# Side-chain replacements in an antibody Fv against ribosomal protein S6e

The target was S6e, a protein of the small (30S) ribosomal subunit, from Candidatus Marsarchaeota. The site addressed by the antibody Fv consisted mostly of loops, in which glycines left stretches of backbone accessible.

Target sequence: MVEFKIVVSYPDGKAETVIAKDKVATQLIGMKIGDVFDGSLIEKPGFEMVITGGSDSAGFPMVPFIQGGGLIRVLLRDKNGIARRVYRRGSLITESIVQINVKAKKKVEPNGN

Starting Fv: VH: QVQLQESGPGLVKPSETLSLTCTVSGFLVSLSWIHWVRQAPGKGLEWLGVITNLGFTQYNTPFTSRLTISVDTSKNQFSLKLSSVTAADTAVYYCAREYRDYFLHWGQGTLVTVSS VL: EIVLTQSPDFQSVTPKEKVTITCRASQSVSSILHWYQQKPDQSPKLLIKHATTLNSGIPSRFSGSGSGTDFTLTINSLEAEDAATYYCQQAYLAPLTFGQGTKLEIK

Co-folded model of the target and the binder:
Amino acid sequence: MVEFKIVVSYPDGKAETVIAKDKVATQLIGMKIGDVFDGSLIEKPGFEMVITGGSDSAGFPMVPFIQGGGLIRVLLRDKNGIARRVYRRGSLITESIVQINVKAKKKVEPNGN
Amino acid sequence: QVQLQESGPGLVKPSETLSLTCTVSGFLVSLSWIHWVRQAPGKGLEWLGVITNLGFTQYNTPFTSRLTISVDTSKNQFSLKLSSVTAADTAVYYCAREYRDYFLHWGQGTLVTVSS
Amino acid sequence: EIVLTQSPDFQSVTPKEKVTITCRASQSVSSILHWYQQKPDQSPKLLIKHATTLNSGIPSRFSGSGSGTDFTLTINSLEAEDAATYYCQQAYLAPLTFGQGTKLEIK
């Protein structure tokens, strides 16, 4: 059975963790970093949820620029400009992921701000 | 009303560069992942590569030295260039828009023949 | 690279029969396996996403099952319009790969 820990970041700066199991978790499989889903899926109606990242069971972070859900070595520069090959998960949510990070955004009303 | 349309020369000489354009509408180019897939006559589908919404590319292993995928957001166009072509590169070339992780929208394809 | 092997390569089928096409992956692709239909001179059309989920507008006679390495596309009562080539495709790990295809013809 698939289970995800979803870390929700709200506009006011607060965060919470929601556990997605079974049918809810299955609906997240195949989504990517940058995808939007209705917050009602995780019992947070009134919000849209933007997937911003996540991590696998070994703690390797997902990155938005790699297709797929596999683990690959990528070349990244640190803040000192030193390039290192590090392991990253691709952008796709699969059963290998244990944590999904989302940003909650209030649904925009017509003529609203 | 998402549309993708491939275009380019139908005939390319061996050793030259195959150059194709995918013109798109009905979605924002700056937010899209576009894939290129080809199909040799009578054969199966072969993934060539992708350009992400951030402009990064990934290419299928056999093509890493010959393939360039690019985007021109001002023209709503994606481009494919495949250098040093041979008869083995004769195929129908498709561009496809990724939705989530699957190819929901495909262009109609354009045949490119590599012949002397 | 993940190799997808379909079976059969070709099948001639009587209308209203049940058709089963298999796709075996050389390593696990989780549920990140999609099925496409391609008719002659047309672009591929998405049928099944994530192994089991029917795409919008696809007739209910199509279904998919499986996860990991073994996947099945089923057509429960074949219609003449289902004559086509069928491809499985994984998006779990780049390079993305397709099965070699299964061509269905109507007797």

Residues are numbered sequentially along each chain, not by an antibody convention. All complexes were modelled, and every binding outcome is a prediction drawn from them rather than a measurement.

In the starting model, the heavy chain covered target Gln27 to Lys32 and Pro64 to Gln67, with heavy Glu98 forming a salt bridge to target Lys32. The light chain lay mainly over target Gly69, Gly70 and Leu92 to Glu95. Each variant was made from the best design so far, called the parent, and compared with it.

1. Heavy Leu54Ala and heavy Asp101Glu altered a leucine resting on target Pro64 and an aspartate lying against target Gly30 and Leu92. The predicted effect on binding was a large impairment, and the starting design remained the parent. The variant could not be placed reliably on the target. Lost nonpolar surface or crowding by the longer acid could have been responsible.

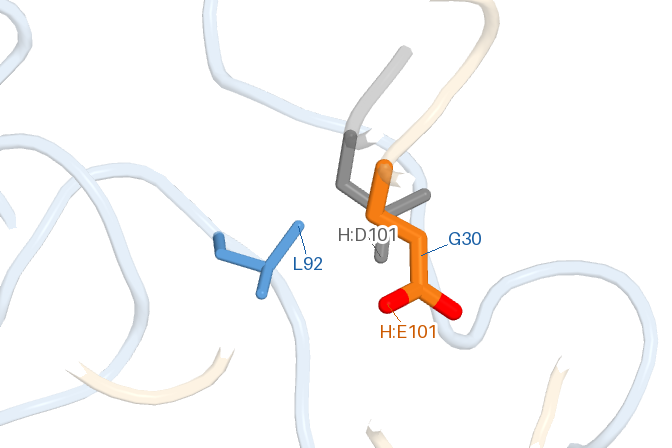
Heavy Asp101Glu beside target Gly30 and Leu92, with the old side chain in gray, the new one in orange and target residues in blue. Here and below, any dashes link polar atoms that lie close in one sampled model; the text follows the consensus of the predictions, so the two can differ.

2. Heavy Gln58Met replaced a hydrogen-bond partner of the target Gln67 backbone, and light Tyr92Thr replaced a residue that touched target Gly69 and Thr94 and bonded, backbone to backbone, with Gly69 and Gly70. Given this pair, binding was expected to be greatly diminished. No dependable complex emerged, so the loss of the amide and the loss of the ring both remained possible causes.

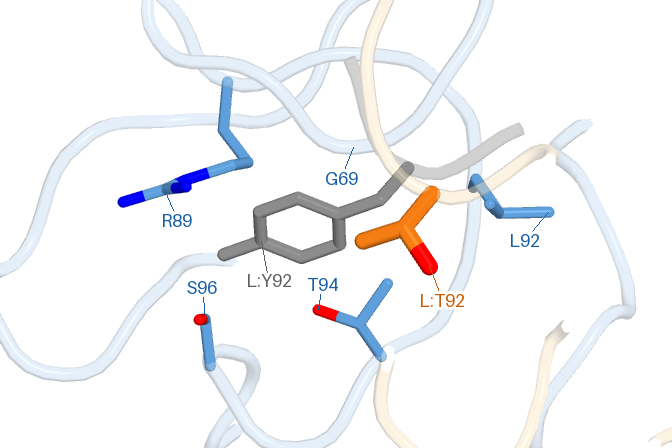
Light Tyr92Thr among target Gly69, Arg89, Leu92 and Thr94.

3. Heavy Asp101Ser shortened the side chain against target Gly30 and Leu92, while light Ser30Leu removed a hydroxyl bonded to target Glu95. According to the prediction, the pair made the Fv far better at holding the target, and this variant became the parent. The new serine kept only the Leu92 contact, and the leucine lay against Glu95. Heavy Arg100 lost a backbone hydrogen bond to target Lys32, and light His50 eased away from target Gly30. Removing a partly buried charge may have helped, as may the added nonpolar surface.

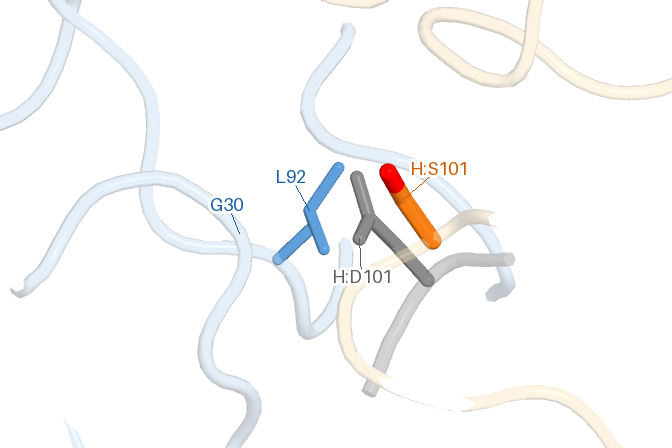
Heavy Asp101Ser next to target Gly30 and Leu92.

4. Heavy Arg100Phe replaced an arginine that bonded to the backbone of target Gln27 and Ile29 and lay across Gly30 and Met31. Light Tyr92Phe removed a hydroxyl that, in this parent, bonded to target Arg89. Computed affinity decreased relative to the parent. Both phenylalanines preserved the packing of their predecessors but not the side-chain hydrogen bonds, suggesting that at least one of the polar groups was useful.

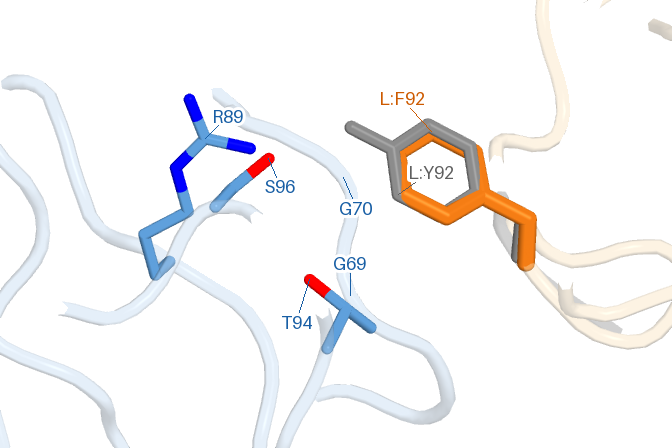
Light Tyr92Phe with target Gly69, Gly70, Arg89 and Thr94.

5. Heavy Ser101Thr added a methyl group beside target Leu92, and light His50Tyr enlarged a residue that only grazed target Ile29 and Gly30. The modelled result was a severe impairment of binding. Threonine reached Gly30, tyrosine stayed peripheral, and the heavy chain gained contacts along target Ile33 to Asp35. However, the light chain lost hydrogen bonds to target Gly70 and Glu95 and some packing on Thr94. The added bulk may have unsettled its seating.

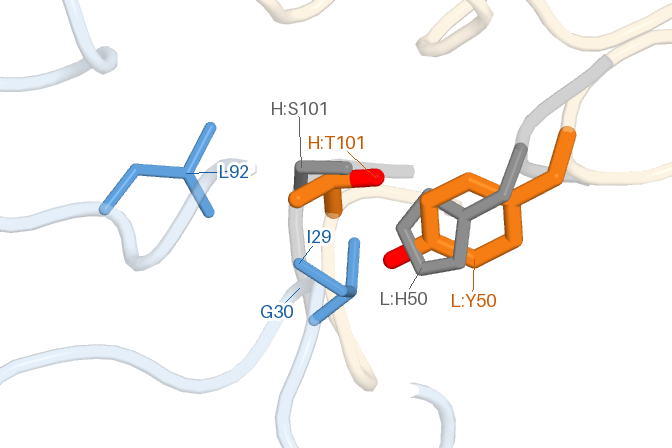
Heavy Ser101Thr and light His50Tyr near target Ile29, Gly30 and Leu92.

6. Heavy His35Leu changed a residue at the fringe of target Gln67, and light Tyr92Leu replaced the tyrosine contacting target Gly69, Gly70, Arg89 and Thr94. With these replacements, weaker binding was expected. Heavy Leu35 remained marginal. Light Leu92 kept the backbone hydrogen bonds but packed only against Gly69 and could not bond to Arg89. Reduced coverage of the target was one plausible cause, although the heavy-chain change could also have contributed.

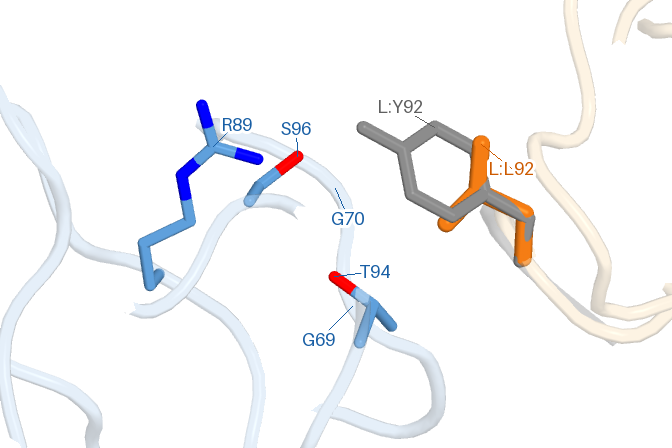
Light Tyr92Leu facing target Gly69, Gly70, Arg89 and Thr94.

7. Heavy Ser101Arg put a long, positive side chain where serine met target Leu92, and light Ser31Gly removed a hydroxyl bonded to target Glu95. The prediction made this Fv far worse at holding the target. No trustworthy arrangement of the complex was found. Arginine may have been too large for its space, while glycine may have loosened the light-chain loop.

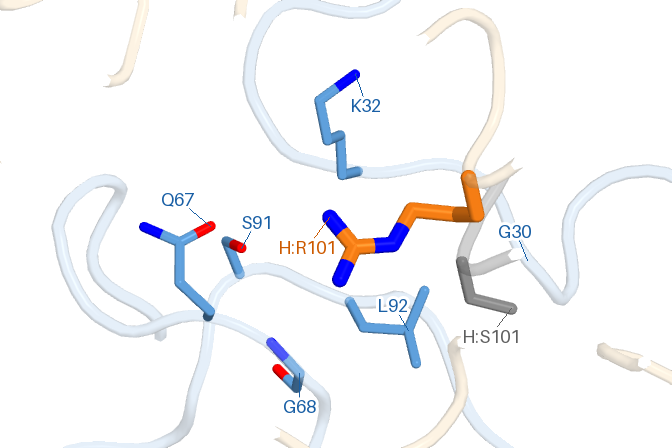
Heavy Ser101Arg amid target Gly30, Lys32, Gln67 and Leu92.

8. Heavy Arg100Lys exchanged the basic residue bonded to the backbone of target Gln27 and Ile29, and light Ala94His enlarged a residue that scarcely reached target Gln67. Predicted affinity increased, and the variant became the parent. Lysine kept the Gln27 bond and the packing on target Gly30 and Met31, but not the Ile29 bond. The histidine and heavy Thr52 now pressed against Gln67, while heavy Gln58 lost its hydrogen bond there. Light Leu30 moved from target Glu95 to Thr94, and heavy Ser101 drew back from target Leu92. Fuller enclosure of Gln67 was a possible explanation, but neither replacement was tested alone.

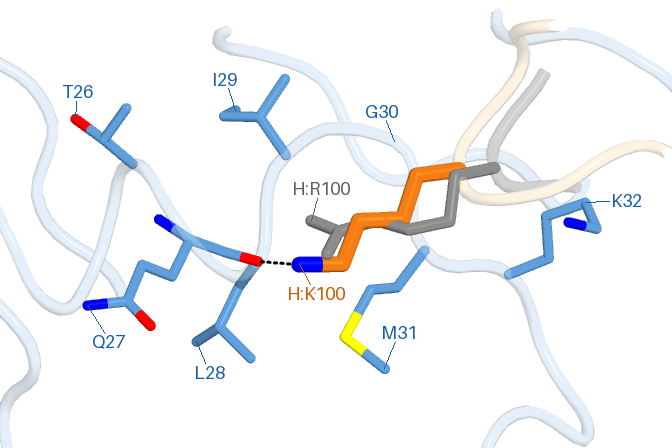
Heavy Arg100Lys along target Gln27, Ile29, Gly30 and Met31.

9. Heavy Lys100Arg restored arginine at the contact with target Gln27, Gly30 and Met31, and light Tyr92Phe took the hydroxyl from the ring over target Gly69 and Thr94. The predicted effect on binding was negligible, and the parent was retained. Both residues reproduced the previous contacts. Either base apparently served at heavy position 100, and the tyrosine hydroxyl, which had no bond to target Arg89 in this parent, seemed dispensable here.

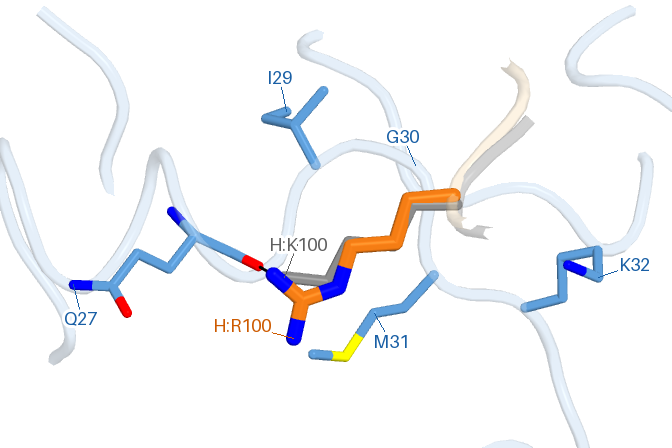
Heavy Lys100Arg beside target Gln27, Ile29, Gly30 and Met31.

10. Heavy Trp33Glu replaced a ring lying against target Lys32 and Gln67, and light Leu93Pro changed a residue that brushed target Gly70. Given these changes, binding was expected to be essentially unaltered, so the parent stayed. Glutamate formed a salt bridge with Lys32 but sat near the like charge of target Asp35, while proline made no lasting contact. The new attraction may have been offset by repulsion and lost packing.

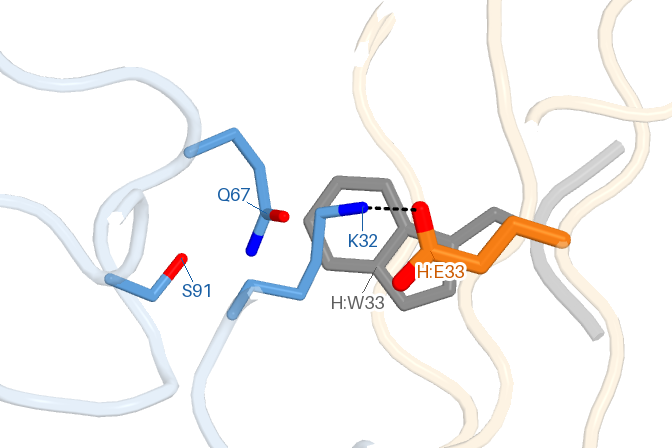
Heavy Trp33Glu with target Lys32, Gln67 and Ser91.

11. Heavy Leu54Ile altered a residue just within reach of target Pro64, and heavy Phe56Thr removed a ring resting on target Pro64 and Phe65. By the prediction, the Fv held the target about as well as before, and neither replacement was kept. Isoleucine had no stable contact, and threonine only skimmed target Gln67. The light chain gained contacts with target Gly70, Arg89 and Glu95, which may have compensated for the missing ring.

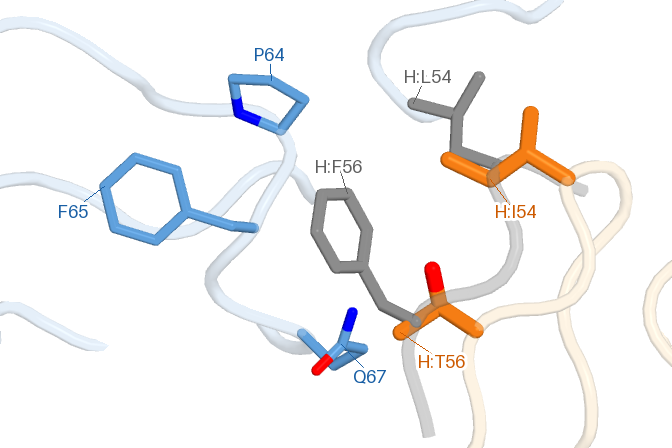
Heavy Phe56Thr and Leu54Ile near target Pro64, Phe65 and Gln67.

12. Light Ile32Asn put a polar group where isoleucine touched target Leu92 and Thr94, and light Tyr92Leu removed the ring against target Gly69 and Thr94. With the parent as reference, modelled affinity fell steeply. The new leucine retained the tyrosine's contacts, but asparagine made only glancing ones, and light Leu30 lost Thr94. The nonpolar cover around that threonine had probably been disrupted, although the share due to each replacement was unresolved.

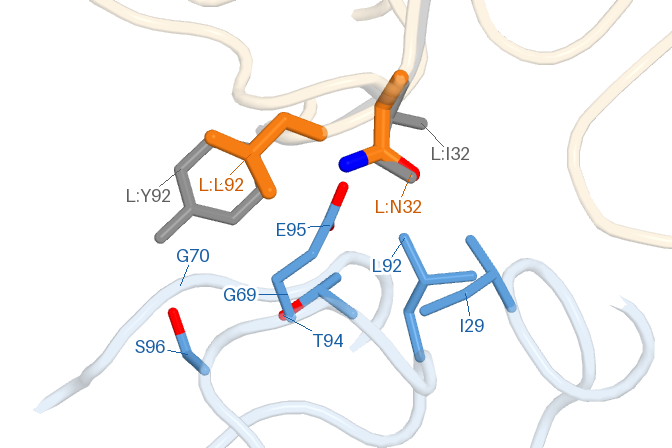
Light Tyr92Leu and Ile32Asn around target Gly69, Leu92, Thr94 and Glu95.

13. Heavy Gln58Thr shortened a residue by then only in slight contact with target Gln67, and light Leu30Arg replaced a leucine on target Thr94. The computed outcome was an impairment of binding. Threonine hydrogen-bonded to Gln67 and arginine to target Ser96, but the arginine also approached target Arg89. Repulsion between these positive groups, together with the loss of leucine packing, may have outweighed the new bonds.

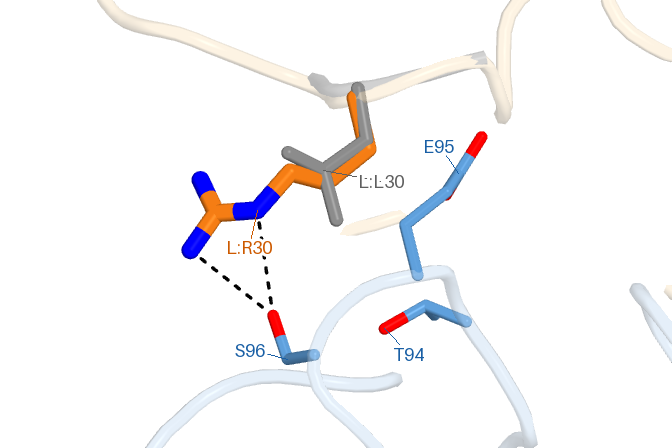
Light Leu30Arg beside target Thr94, Glu95 and Ser96.

14. Heavy Phe56Asp substituted an acid for the ring on target Pro64 and Phe65, and heavy Ser101Lys lengthened a residue lightly touching target Gly30, Lys32 and Leu92. For this pair, much poorer binding was expected. The model did not settle on a reliable complex. Both changes brought charge toward largely nonpolar surfaces, where shedding bound water would presumably be costly.

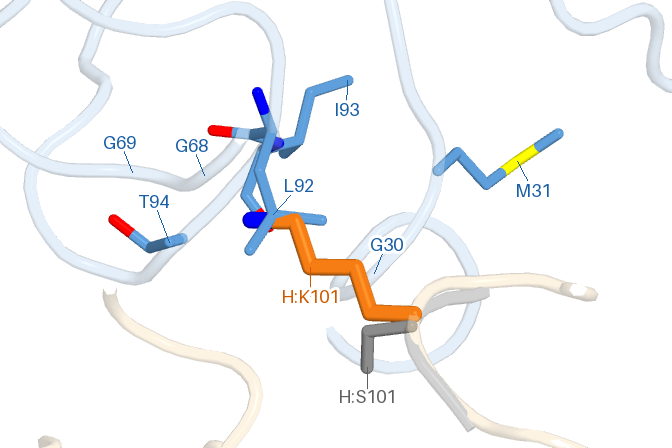
Heavy Ser101Lys, superimposed on the parent's pose, with target Gly30, Met31, Gly68 and Leu92.

15. Heavy Leu54Ile, at the margin of target Pro64, was combined with heavy Ser101Tyr, where serine lay loosely among target Gly30, Lys32 and Leu92. According to the prediction, the Fv became far worse at holding the target. Its placement was too uncertain for contacts to be read. Since the isoleucine had been tolerated in variant 11, crowding by tyrosine was the likelier, though unproven, explanation.

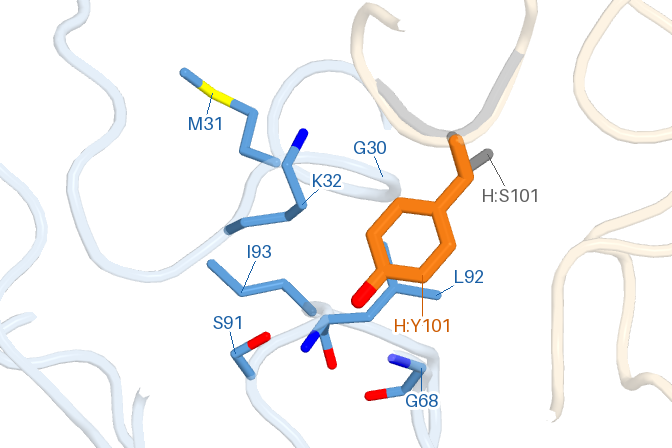
Heavy Ser101Tyr, superimposed on the parent's pose, among target Gly30, Lys32, Gly68 and Leu92.

16. Heavy Ser101Asp returned the starting acid to the space by target Gly30, Lys32 and Leu92, and light Tyr92Phe altered the ring on target Gly69 and Thr94. Predicted affinity decreased sharply from that of the parent. Phenylalanine kept the tyrosine's contacts, and aspartate met Gly30 with packing and a backbone hydrogen bond. However, the Fv shifted, and light Ile32 lost target Leu92. Taken with variants 3 and 9, this suggested that the carboxylate was poorly accommodated.

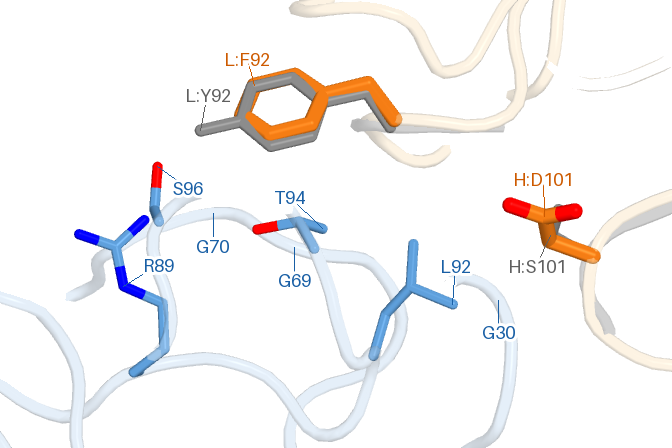
Light Tyr92Phe and heavy Ser101Asp with target Gly30, Gly69, Leu92 and Thr94.

17. Heavy Trp33Ser removed the large ring against target Lys32 and Gln67, and heavy Ile34Trp enlarged a neighbor with no consistent target contact. The predicted effect on binding was an improvement, and the variant became the parent. Serine hydrogen-bonded to Lys32, while the new tryptophan stayed off the interface. Heavy Leu54 settled onto target Ile33 and Gly34, and heavy Lys100 gained a further bond to target Gln27. The smaller residue may have allowed a closer approach, or the tryptophan may have reshaped the loop from within.

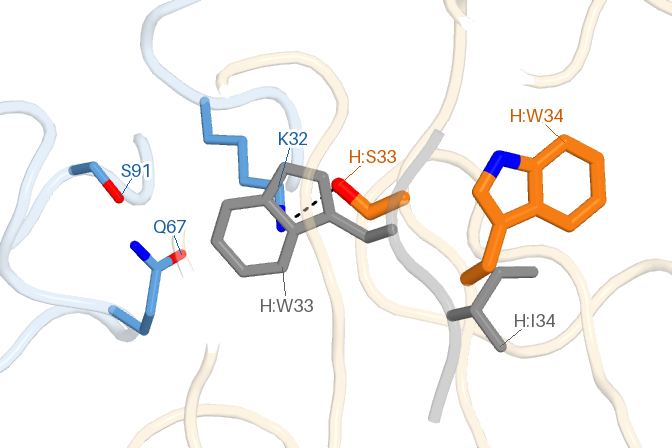
Heavy Trp33Ser and Ile34Trp shown with target Lys32, Gln67 and Ser91.

18. Heavy Leu54Phe enlarged the residue on target Ile33 and Gly34, and heavy Phe56Leu reduced the one on target Pro64 and Phe65. Given this exchange, binding was expected to be about the same, and the parent was kept. Heavy Phe54 added Pro64 to its contacts, while heavy Leu56 retained only Phe65. The pair thus covered the same target residues, which probably explained the similar result.

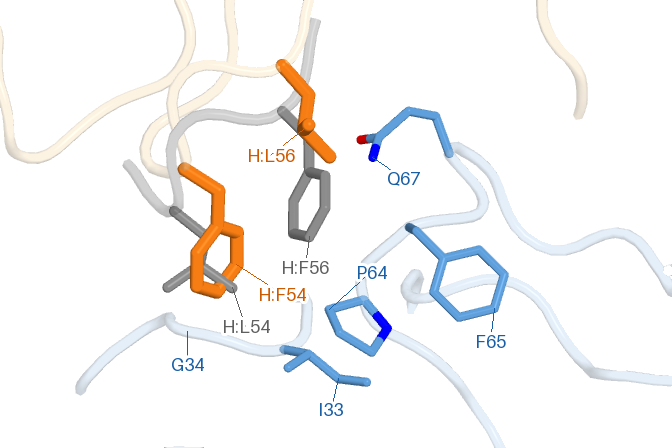
Heavy Leu54Phe and Phe56Leu against target Ile33, Gly34, Pro64 and Phe65.

The best design overall was variant 17, which carried heavy Trp33Ser, Ile34Trp, Arg100Lys and Asp101Ser together with light Ser30Leu and Ala94His. Its interface was modelled with confidence, and it was predicted to bind far better than the starting design.

Final Fv: VH: QVQLQESGPGLVKPSETLSLTCTVSGFLVSLSSWHWVRQAPGKGLEWLGVITNLGFTQYNTPFTSRLTISVDTSKNQFSLKLSSVTAADTAVYYCAREYKSYFLHWGQGTLVTVSS VL: EIVLTQSPDFQSVTPKEKVTITCRASQSVLSILHWYQQKPDQSPKLLIKHATTLNSGIPSRFSGSGSGTDFTLTINSLEAEDAATYYCQQAYLHPLTFGQGTKLEIK

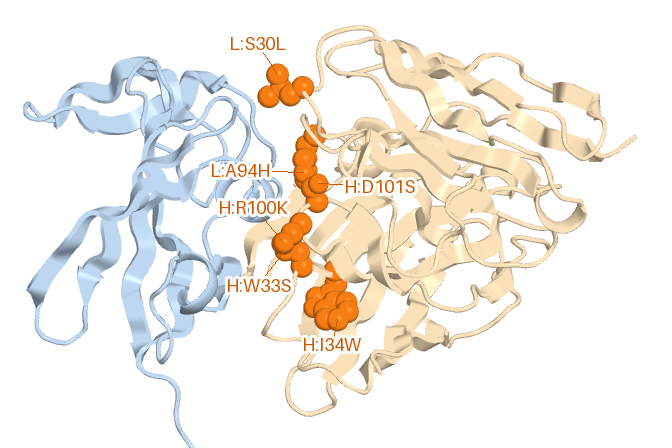
The final complex, with the target in pale blue, the Fv in pale orange and side chains that differ from the start as orange spheres.

Because replacements came in pairs, the preferences of single positions are inferences. Along target Gln27 to Lys32, the predictions favored lysine or arginine at heavy 100, long enough to lie across Gly30 and Met31 and able to donate a hydrogen bond to the target backbone. At heavy 101 they favored a small, uncharged serine, whose backbone bonded to target Gly30 in the final model. Every variant that introduced a larger or charged residue there fared far worse. Target Lys32 was met by heavy Glu98 and by heavy Ser33, the latter favored in company with heavy Trp34.

In the light chain, the predictions favored nonpolar residues at 30 and 32 around target Thr94, and an aromatic residue at 92 with its backbone bonded to target Gly69. Light Ser31 supplied a hydrogen bond to target Glu95, and light His94 joined heavy Gln58 against target Gln67. Heavy 54 and 56 were more permissive and accepted several uncharged combinations. The models argued against bulk or charge at heavy 101, against polar replacements in the cover over target Thr94, and against placing a positive group near target Arg89, even when it brought a new hydrogen bond.